User: The target is a Spo0E family aspartyl-phosphate phosphatase from Sulfobacillus: MTDTDHSILQRVTELQRELDRIYASTLDINHPDLLAVSREINELLVEYLRKHLVAPPPEQMANDP

The starting binder is a nanobody: QGQLVESGGGLVQPGGSLRLSCADAGDGFIVLSLAWYRQAPGKERELVARIGAGGTTNYADFVKGRFTISRDNAKSTLYLQMNSLKPEDTAMYYCARRSIDIRDGGGSEYWGQGTRVTVSA

Predicted starting complex, target first:
């Protein structure tokens, strides 16, 4: 696993904590801030998968997109 | 598609323990929240415990430290460890997932079929 891979996974972890904060304050599954953060996570995971074609998915995404 | 399947329910004596599992075979989503709810006969469904994408947990007041929610991300499985069970914990237990679908960007809520927990002498 390269340094770039570690940075992608670290960023995903940070964004997951942000999802927790937003959800706790809004309790609205369609809140625009949740949708925006989720989109950013998805973009990072797509970048990760493109670089590793057969690599296992990041820990947070046990349900692979 | 998303499929939630609970297991681990059963009959147990007061003071006993059970571990509930919820397997999630779905894909194509970003998790916002995973939760256990319960519904006793004649009562409304109520939250038991919740865990967020980043691992933040919340418990209903009646849990009082007796239950622990956890998730194994590698196995896509949500757990509820239930200790010091009481007759009032008798209920149907459901898991639920709130998530964002990556294809259409919309939020969705999914429920399992439930697993029965009976606590009686």
């Amino acid at each position: 696993m390269t340094d770039t891979d570690h940075s992608i996974l670290q960023r995903v972890t940070e964004l997951q904590r942000e999802l927790d904060r937003i959800y706790a304050s809004t309790l609205d599954i369609n809140h625009p801030d949740l949708l925006a953060v989720s989109r950013e996570i998805n973009e990072l995971l797509v970048e990760y998968l493109r670089k590793h074609l057969v690599a296992p998915p990041p820990e947070q995404m046990a349900n692979d997109p | 598609q998303g499929q939630l399947v609970e297991s681990g329910g059963g009959l147990v004596q007061p003071g006993g323990s059970l571990r509930l599992s919820c397997a999630d075979a779905g894909d194509g989503f970003i998790v916002l929240s995973l939760a256990w709810y319960r519904q006793a006969p004649g009562k409304e469904r109520e939250l038991v415990a919740r865990i967020g994408a980043g691992g933040t947990t919340n418990y209903a007041d009646f849990v009082k430290g007796r239950f622990t929610i956890s998730r194994d991300n590698a196995k896509s499985t949500l757990y509820l460890q239930m200790n010091s069970l009481k007759p009032e914990d008798t209920a149907m237990y459901y898991c639920a997932r709130r998530s964002i679908d990556i294809r259409d960007g919309g939020g969705s809520e999914y429920w399992g079929q439930g697993t029965r927990v009976t606590v009686s002498a």

Where does it sit?

Expert: It covers a mostly helical surface that includes target Leu19, Asp20, Tyr23, Leu34, Leu35, Ser38 and Ile41, plus a loop carrying Ile29 and Asn30. All structures and outcomes here come from computation, with nothing measured experimentally. Numbering runs sequentially along each chain, without an antibody scheme.

User: What happens with Thr56→Lys and Ile100→Leu in the binder?

Expert: Thr56 in CDR2 hydrogen-bonds to target Asp20 through both backbone and side chain, while Ile100 in CDR3 rests against target Leu35 and Ser38. This candidate scores far below the start, which remains the reference, meaning the best design so far. It has no reliable placement on the target, and either change could be responsible.

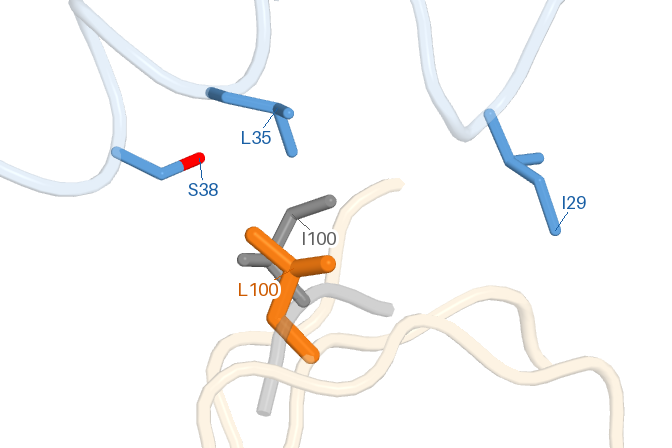
Ile100→Leu is overlaid on the reference pose near target Ile29, Leu35 and Ser38, with the old side chain gray, the new one orange and target residues blue. The close-ups each come from a single predicted structure, whose polar contacts are dashed; only those that persist from model to model count as bonds in the text.

User: And Thr56→Val with Ile100→Thr?

Expert: The same contacts with target Asp20, Leu35 and Ser38 are at stake. Predicted binding is much weaker, with no dependable pose. Valine removes a hydroxyl and threonine makes a hydrophobic position smaller and more polar, but their effects cannot be separated.

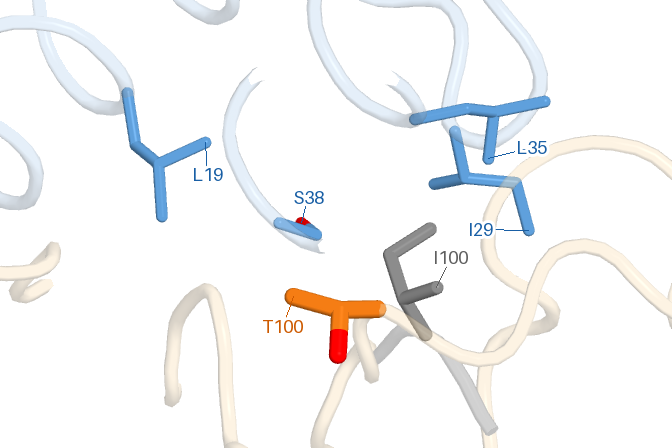
Ile100→Thr is overlaid on the reference pose beside target Leu19, Ile29, Leu35 and Ser38.

User: What about Phe29→Tyr?

Expert: Phe29 in CDR1 lies against target Asn63. The candidate outperforms the start in silico and becomes the reference. Tyrosine keeps that packing and adds a hydrogen bond to the same asparagine, so its hydroxyl probably supplies the gain.

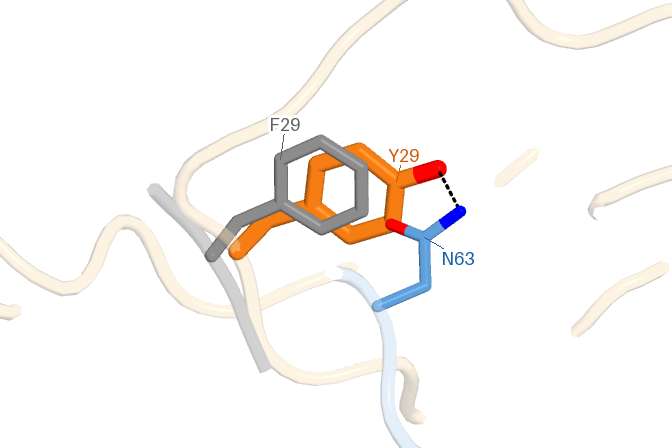
Phe29→Tyr appears beside target Asn63.

User: How does Gly52→His fare?

Expert: Gly52 in CDR2 only grazes target Asp20. The change is predicted to impair binding severely, and no convincing complex forms in the model. Histidine may disturb the loop that holds this aspartate, though there are no contacts to confirm it.

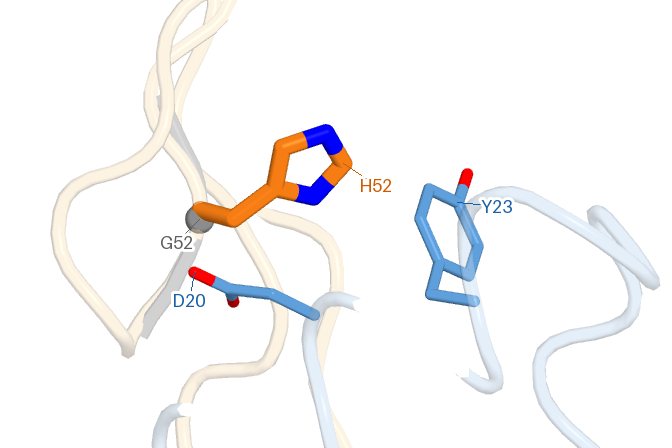
Gly52→His is overlaid on the reference pose near target Asp20 and Tyr23.

User: What do Tyr29→Phe and Arg98→Gln do together?

Expert: Tyr29 hydrogen-bonds to target Asn63, while Arg98 in CDR3 hydrogen-bonds to target Tyr23 and lies against it and target Ile29. The pair scores far below the reference and cannot be placed with confidence. Since the start docks with Phe29, the lost pose points to Gln98, which may lack the reach of arginine's long side chain.

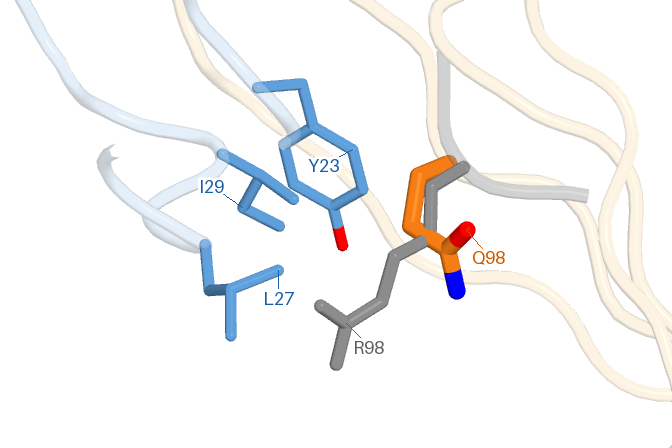
Arg98→Gln is shown with target Tyr23, Leu27 and Ile29.

User: And Tyr29→Trp with Gly52→Leu?

Expert: Tyr29 packs and hydrogen-bonds at target Asn63, and Gly52 brushes target Asp20. This candidate underperforms heavily in silico, leaving its position uncertain. Both changes add bulk and one removes the tyrosine hydroxyl, so the cause is unresolved.

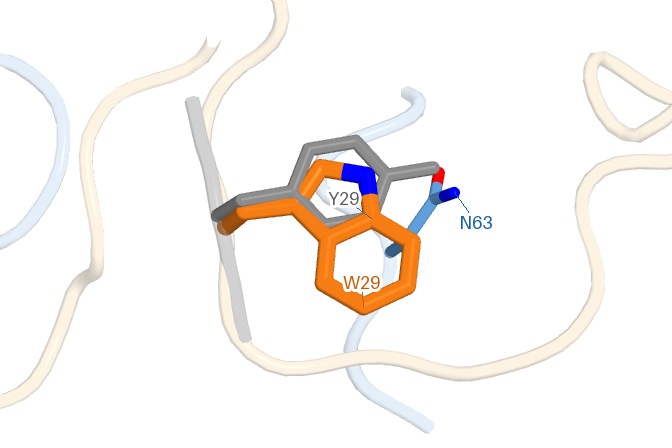
Tyr29→Trp is drawn next to target Asn63.

User: What about Gly52→Ser alone?

Expert: Again, the glycine has only a glancing contact with target Asp20. Predicted binding is far weaker, and no trustworthy pose emerges. The contacts do not explain why so small an addition costs so much.

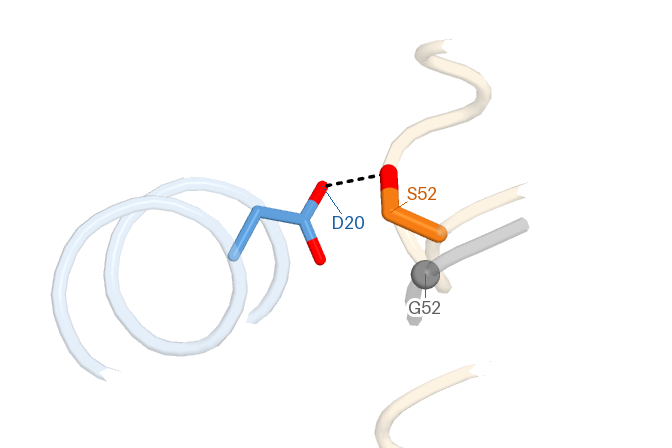
Gly52→Ser appears with target Asp20.

User: How about Gly54→Ser and Gly106→Arg?

Expert: Gly54 in CDR2 makes a backbone hydrogen bond to target Asp20, and Gly106 in CDR3 skims target Asn30. The candidate scores above the reference, so both changes carry forward. Ser54 keeps the backbone bond, adds a side-chain bond to the same aspartate and packs against target Gln16 and Arg17. Binder Gly55 and Thr56 lose their hydrogen bonds to that aspartate, while Arg106 only brushes target Asn30 and Leu35. A hydroxyl suits a carboxylate, which could explain the gain, but neither change is tested alone.

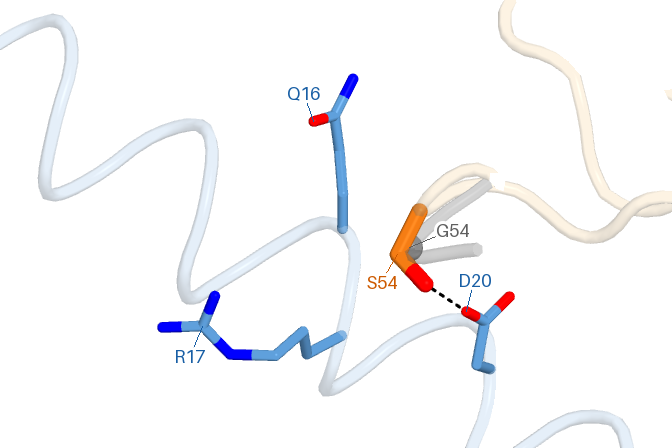
Gly54→Ser is shown with target Gln16, Arg17 and Asp20.

User: What does Ser108→Gly do?

Expert: Ser108 in CDR3 makes marginal contact with target Ile29. The candidate scores about level with the reference, so serine stays. Glycine makes the same faint contact, suggesting that the hydroxyl contributes little.

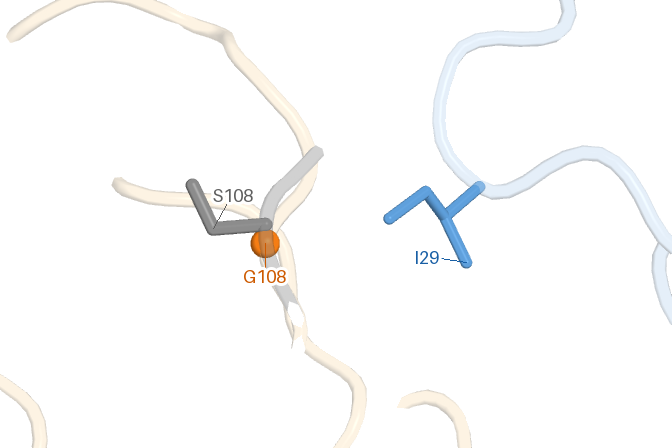
Ser108→Gly is drawn near target Ile29.

User: And Tyr29→Phe by itself?

Expert: Tyr29 rests on target Asn63 and hydrogen-bonds to it. Predicted binding is weaker, and the reference keeps tyrosine. Phe29 holds no consistent target contact here, although binder Arg98 gains packing against target Tyr23. The hydroxyl probably helps hold the ring against the target.

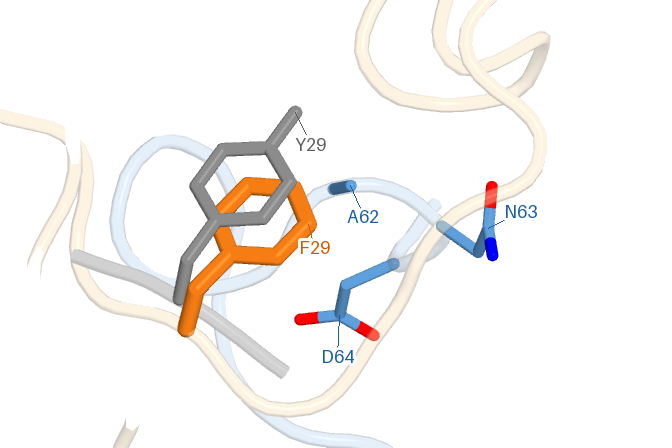
Tyr29→Phe appears beside target Ala62, Asn63 and Asp64.

User: What happens with Ile30→Leu?

Expert: Ile30 in CDR1 sits against target Ser38 and Ile41. The candidate scores far below the reference and finds no reliable pose. Leucine has the same size and similar hydrophobicity but branches farther from the backbone, so shape probably matters against this helix.

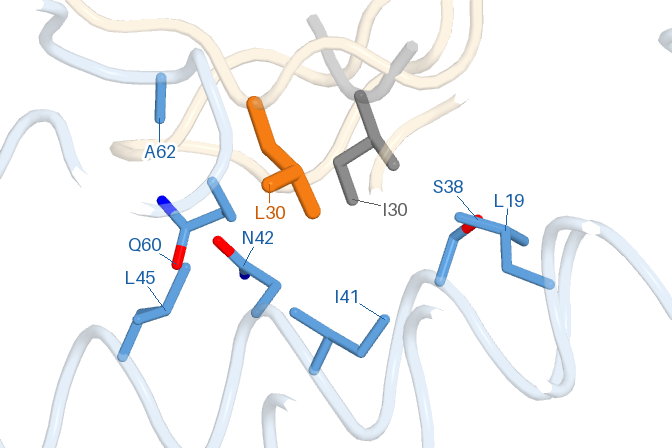
Ile30→Leu is shown among target residues including Ser38, Ile41, Asn42 and Leu45.

User: What about Arg50→Tyr with Thr56→Phe?

Expert: In the reference, these CDR2 residues lightly touch target Tyr23 and Asp20, respectively. The pair is predicted to impair binding greatly. The nanobody shifts, Tyr50 makes no lasting contact, Phe56 only grazes the aspartate, and binder Leu32 loses its packing against target Ile29. The new rings may be hard to accommodate in the original orientation, though neither can be singled out.

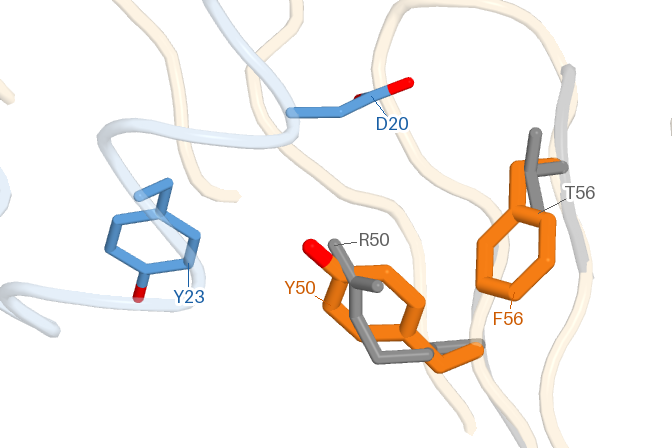
Arg50→Tyr and Thr56→Phe appear near target Asp20 and Tyr23, with the reference binder overlaid on the candidate's pose.

User: And Tyr29→Phe with Ala53→Ile?

Expert: Tyr29 bonds to target Asn63. Ala53 in CDR2 nestles against target Gln16 and Leu19, with a backbone hydrogen bond to target Asp20. The candidate underperforms by a wide margin in silico and has no credible placement. Phe29 alone costs less, so isoleucine likely adds to the damage by crowding a spot that fits a methyl group.

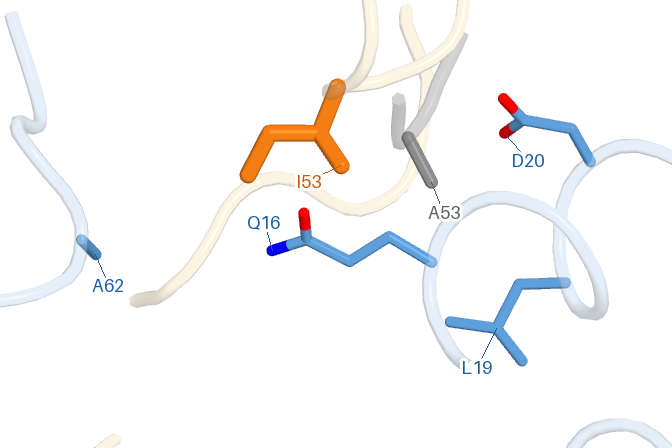
Ala53→Ile is drawn with target Gln16, Leu19, Asp20 and Ala62.

User: How does Asp104→Arg fare?

Expert: Asp104 in CDR3 has no persistent contact with the target. The change is predicted to improve binding, and this candidate becomes the reference. Arg104 has no persistent contact either, but binder Ile102 gains packing against target Ser38. Reversing the charge may influence how the loop settles, though the contacts give no direct explanation.

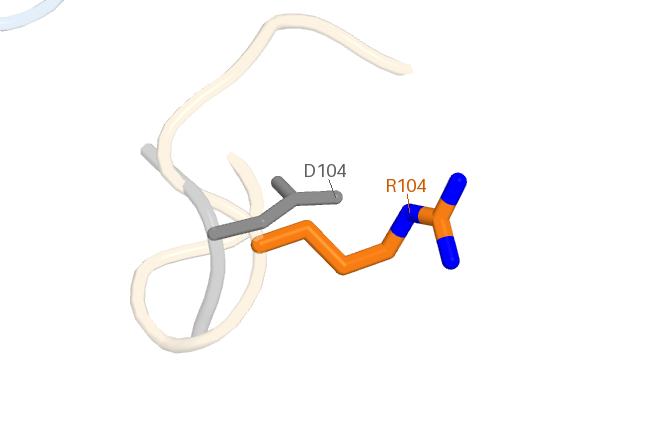
Asp104→Arg is shown with no target residue close enough to draw.

User: What about Asp27→Thr?

Expert: Asp27 in CDR1 does not consistently touch the target. Predicted binding is essentially unchanged, and the reference keeps aspartate. Threonine also makes no regular contact, which probably explains the indifference.

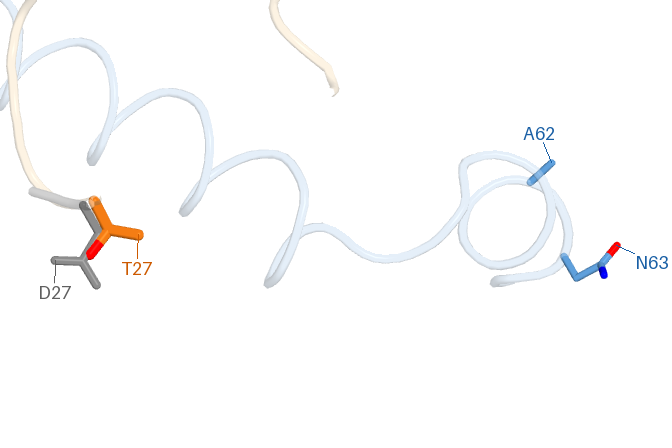
Asp27→Thr appears with target Ala62 and Asn63.

User: And Leu32→Glu?

Expert: Leu32 in CDR1 packs against target Leu19, Ile29 and Leu34. The candidate scores far below the reference, with no well-defined pose. Placing a carboxylate against that hydrophobic patch would likely strip away its water without offering a polar partner in return.

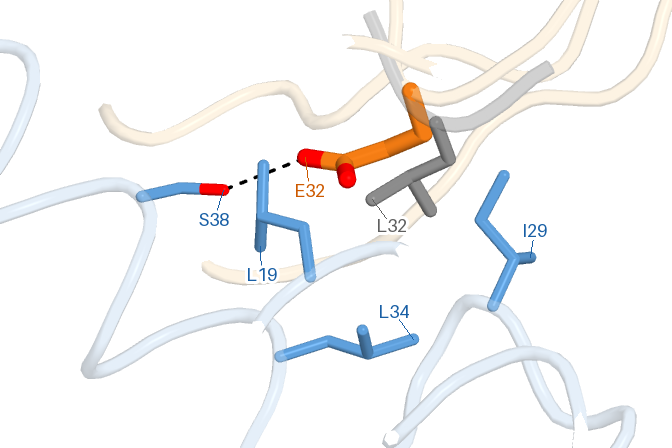
Leu32→Glu is shown among target Leu19, Ile29, Leu34 and Ser38.

User: What does Gly52→Thr do?

Expert: Gly52 still just skims target Asp20. The candidate scores about the same as the reference, so glycine stays. Thr52 hydrogen-bonds to that aspartate, while binder Arg98 and Ile102 gain packing against target Tyr23 and Arg39, respectively. Extra contacts therefore need not strengthen predicted binding. Size alone cannot explain this position, since the smaller serine fares far worse. That comparison uses an earlier reference, so the surrounding residues may matter.

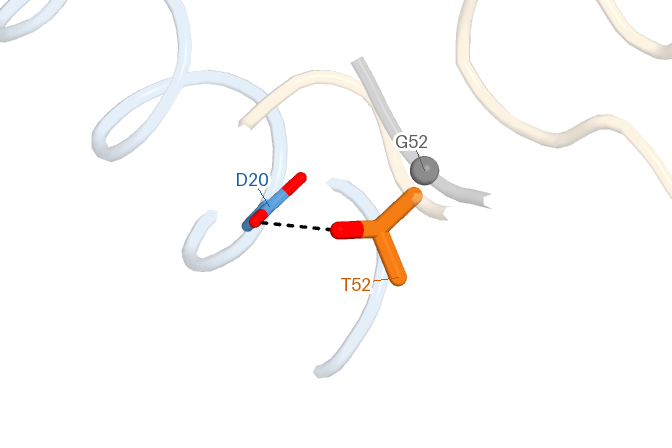
Gly52→Thr is drawn beside target Asp20.

User: Which design ranks highest overall?

Expert: It is the candidate carrying Phe29→Tyr, Gly54→Ser, Asp104→Arg and Gly106→Arg. Its predicted binding is far stronger than the start's, and its interface is modelled with confidence.

Its sequence is: QGQLVESGGGLVQPGGSLRLSCADAGDGYIVLSLAWYRQAPGKERELVARIGASGTTNYADFVKGRFTISRDNAKSTLYLQMNSLKPEDTAMYYCARRSIDIRRGRGSEYWGQGTRVTVSA

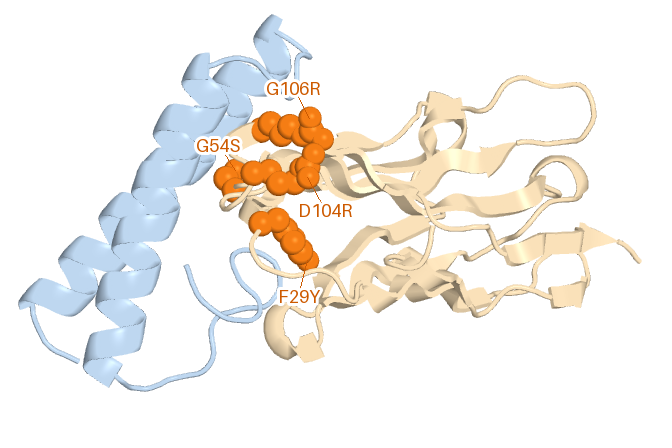
The whole complex shows the target in pale blue and the binder in pale orange, with side chains that differ from the start as orange spheres.

User: What does this target want from a binder?

Expert: The predictions favor a well-fitted hydrophobic center. Binder Leu32 covers target Leu19, Ile29 and Leu34, and binder Ile30 meets target Ser38 and Ile41. From CDR3, Ile100 rests on target Leu34, Leu35 and Ser38, and Ile102 on target Ser38 and Asn42. The long Arg98 side chain lies against target Ile29, while the Gly107 backbone bonds to target Asn30.

Around target Asp20, they favor small residues that donate hydrogen bonds: binder Ala53 through its backbone, and Ser54 through backbone and hydroxyl. Tyrosine is preferred to phenylalanine at binder position 29, although its bond to target Asn63 is not among the top design's steady contacts. Arginine is preferred to aspartate at 104, apparently for indirect reasons.

The predictions argue against a negative charge at binder position 32, altered branching at 30, glutamine at 98 and probably bulk at 53. Paired replacements at 56 and 100, or aromatic rings at both 50 and 56, also score poorly. At 52, glycine is the safest choice, with threonine tolerated in the top design.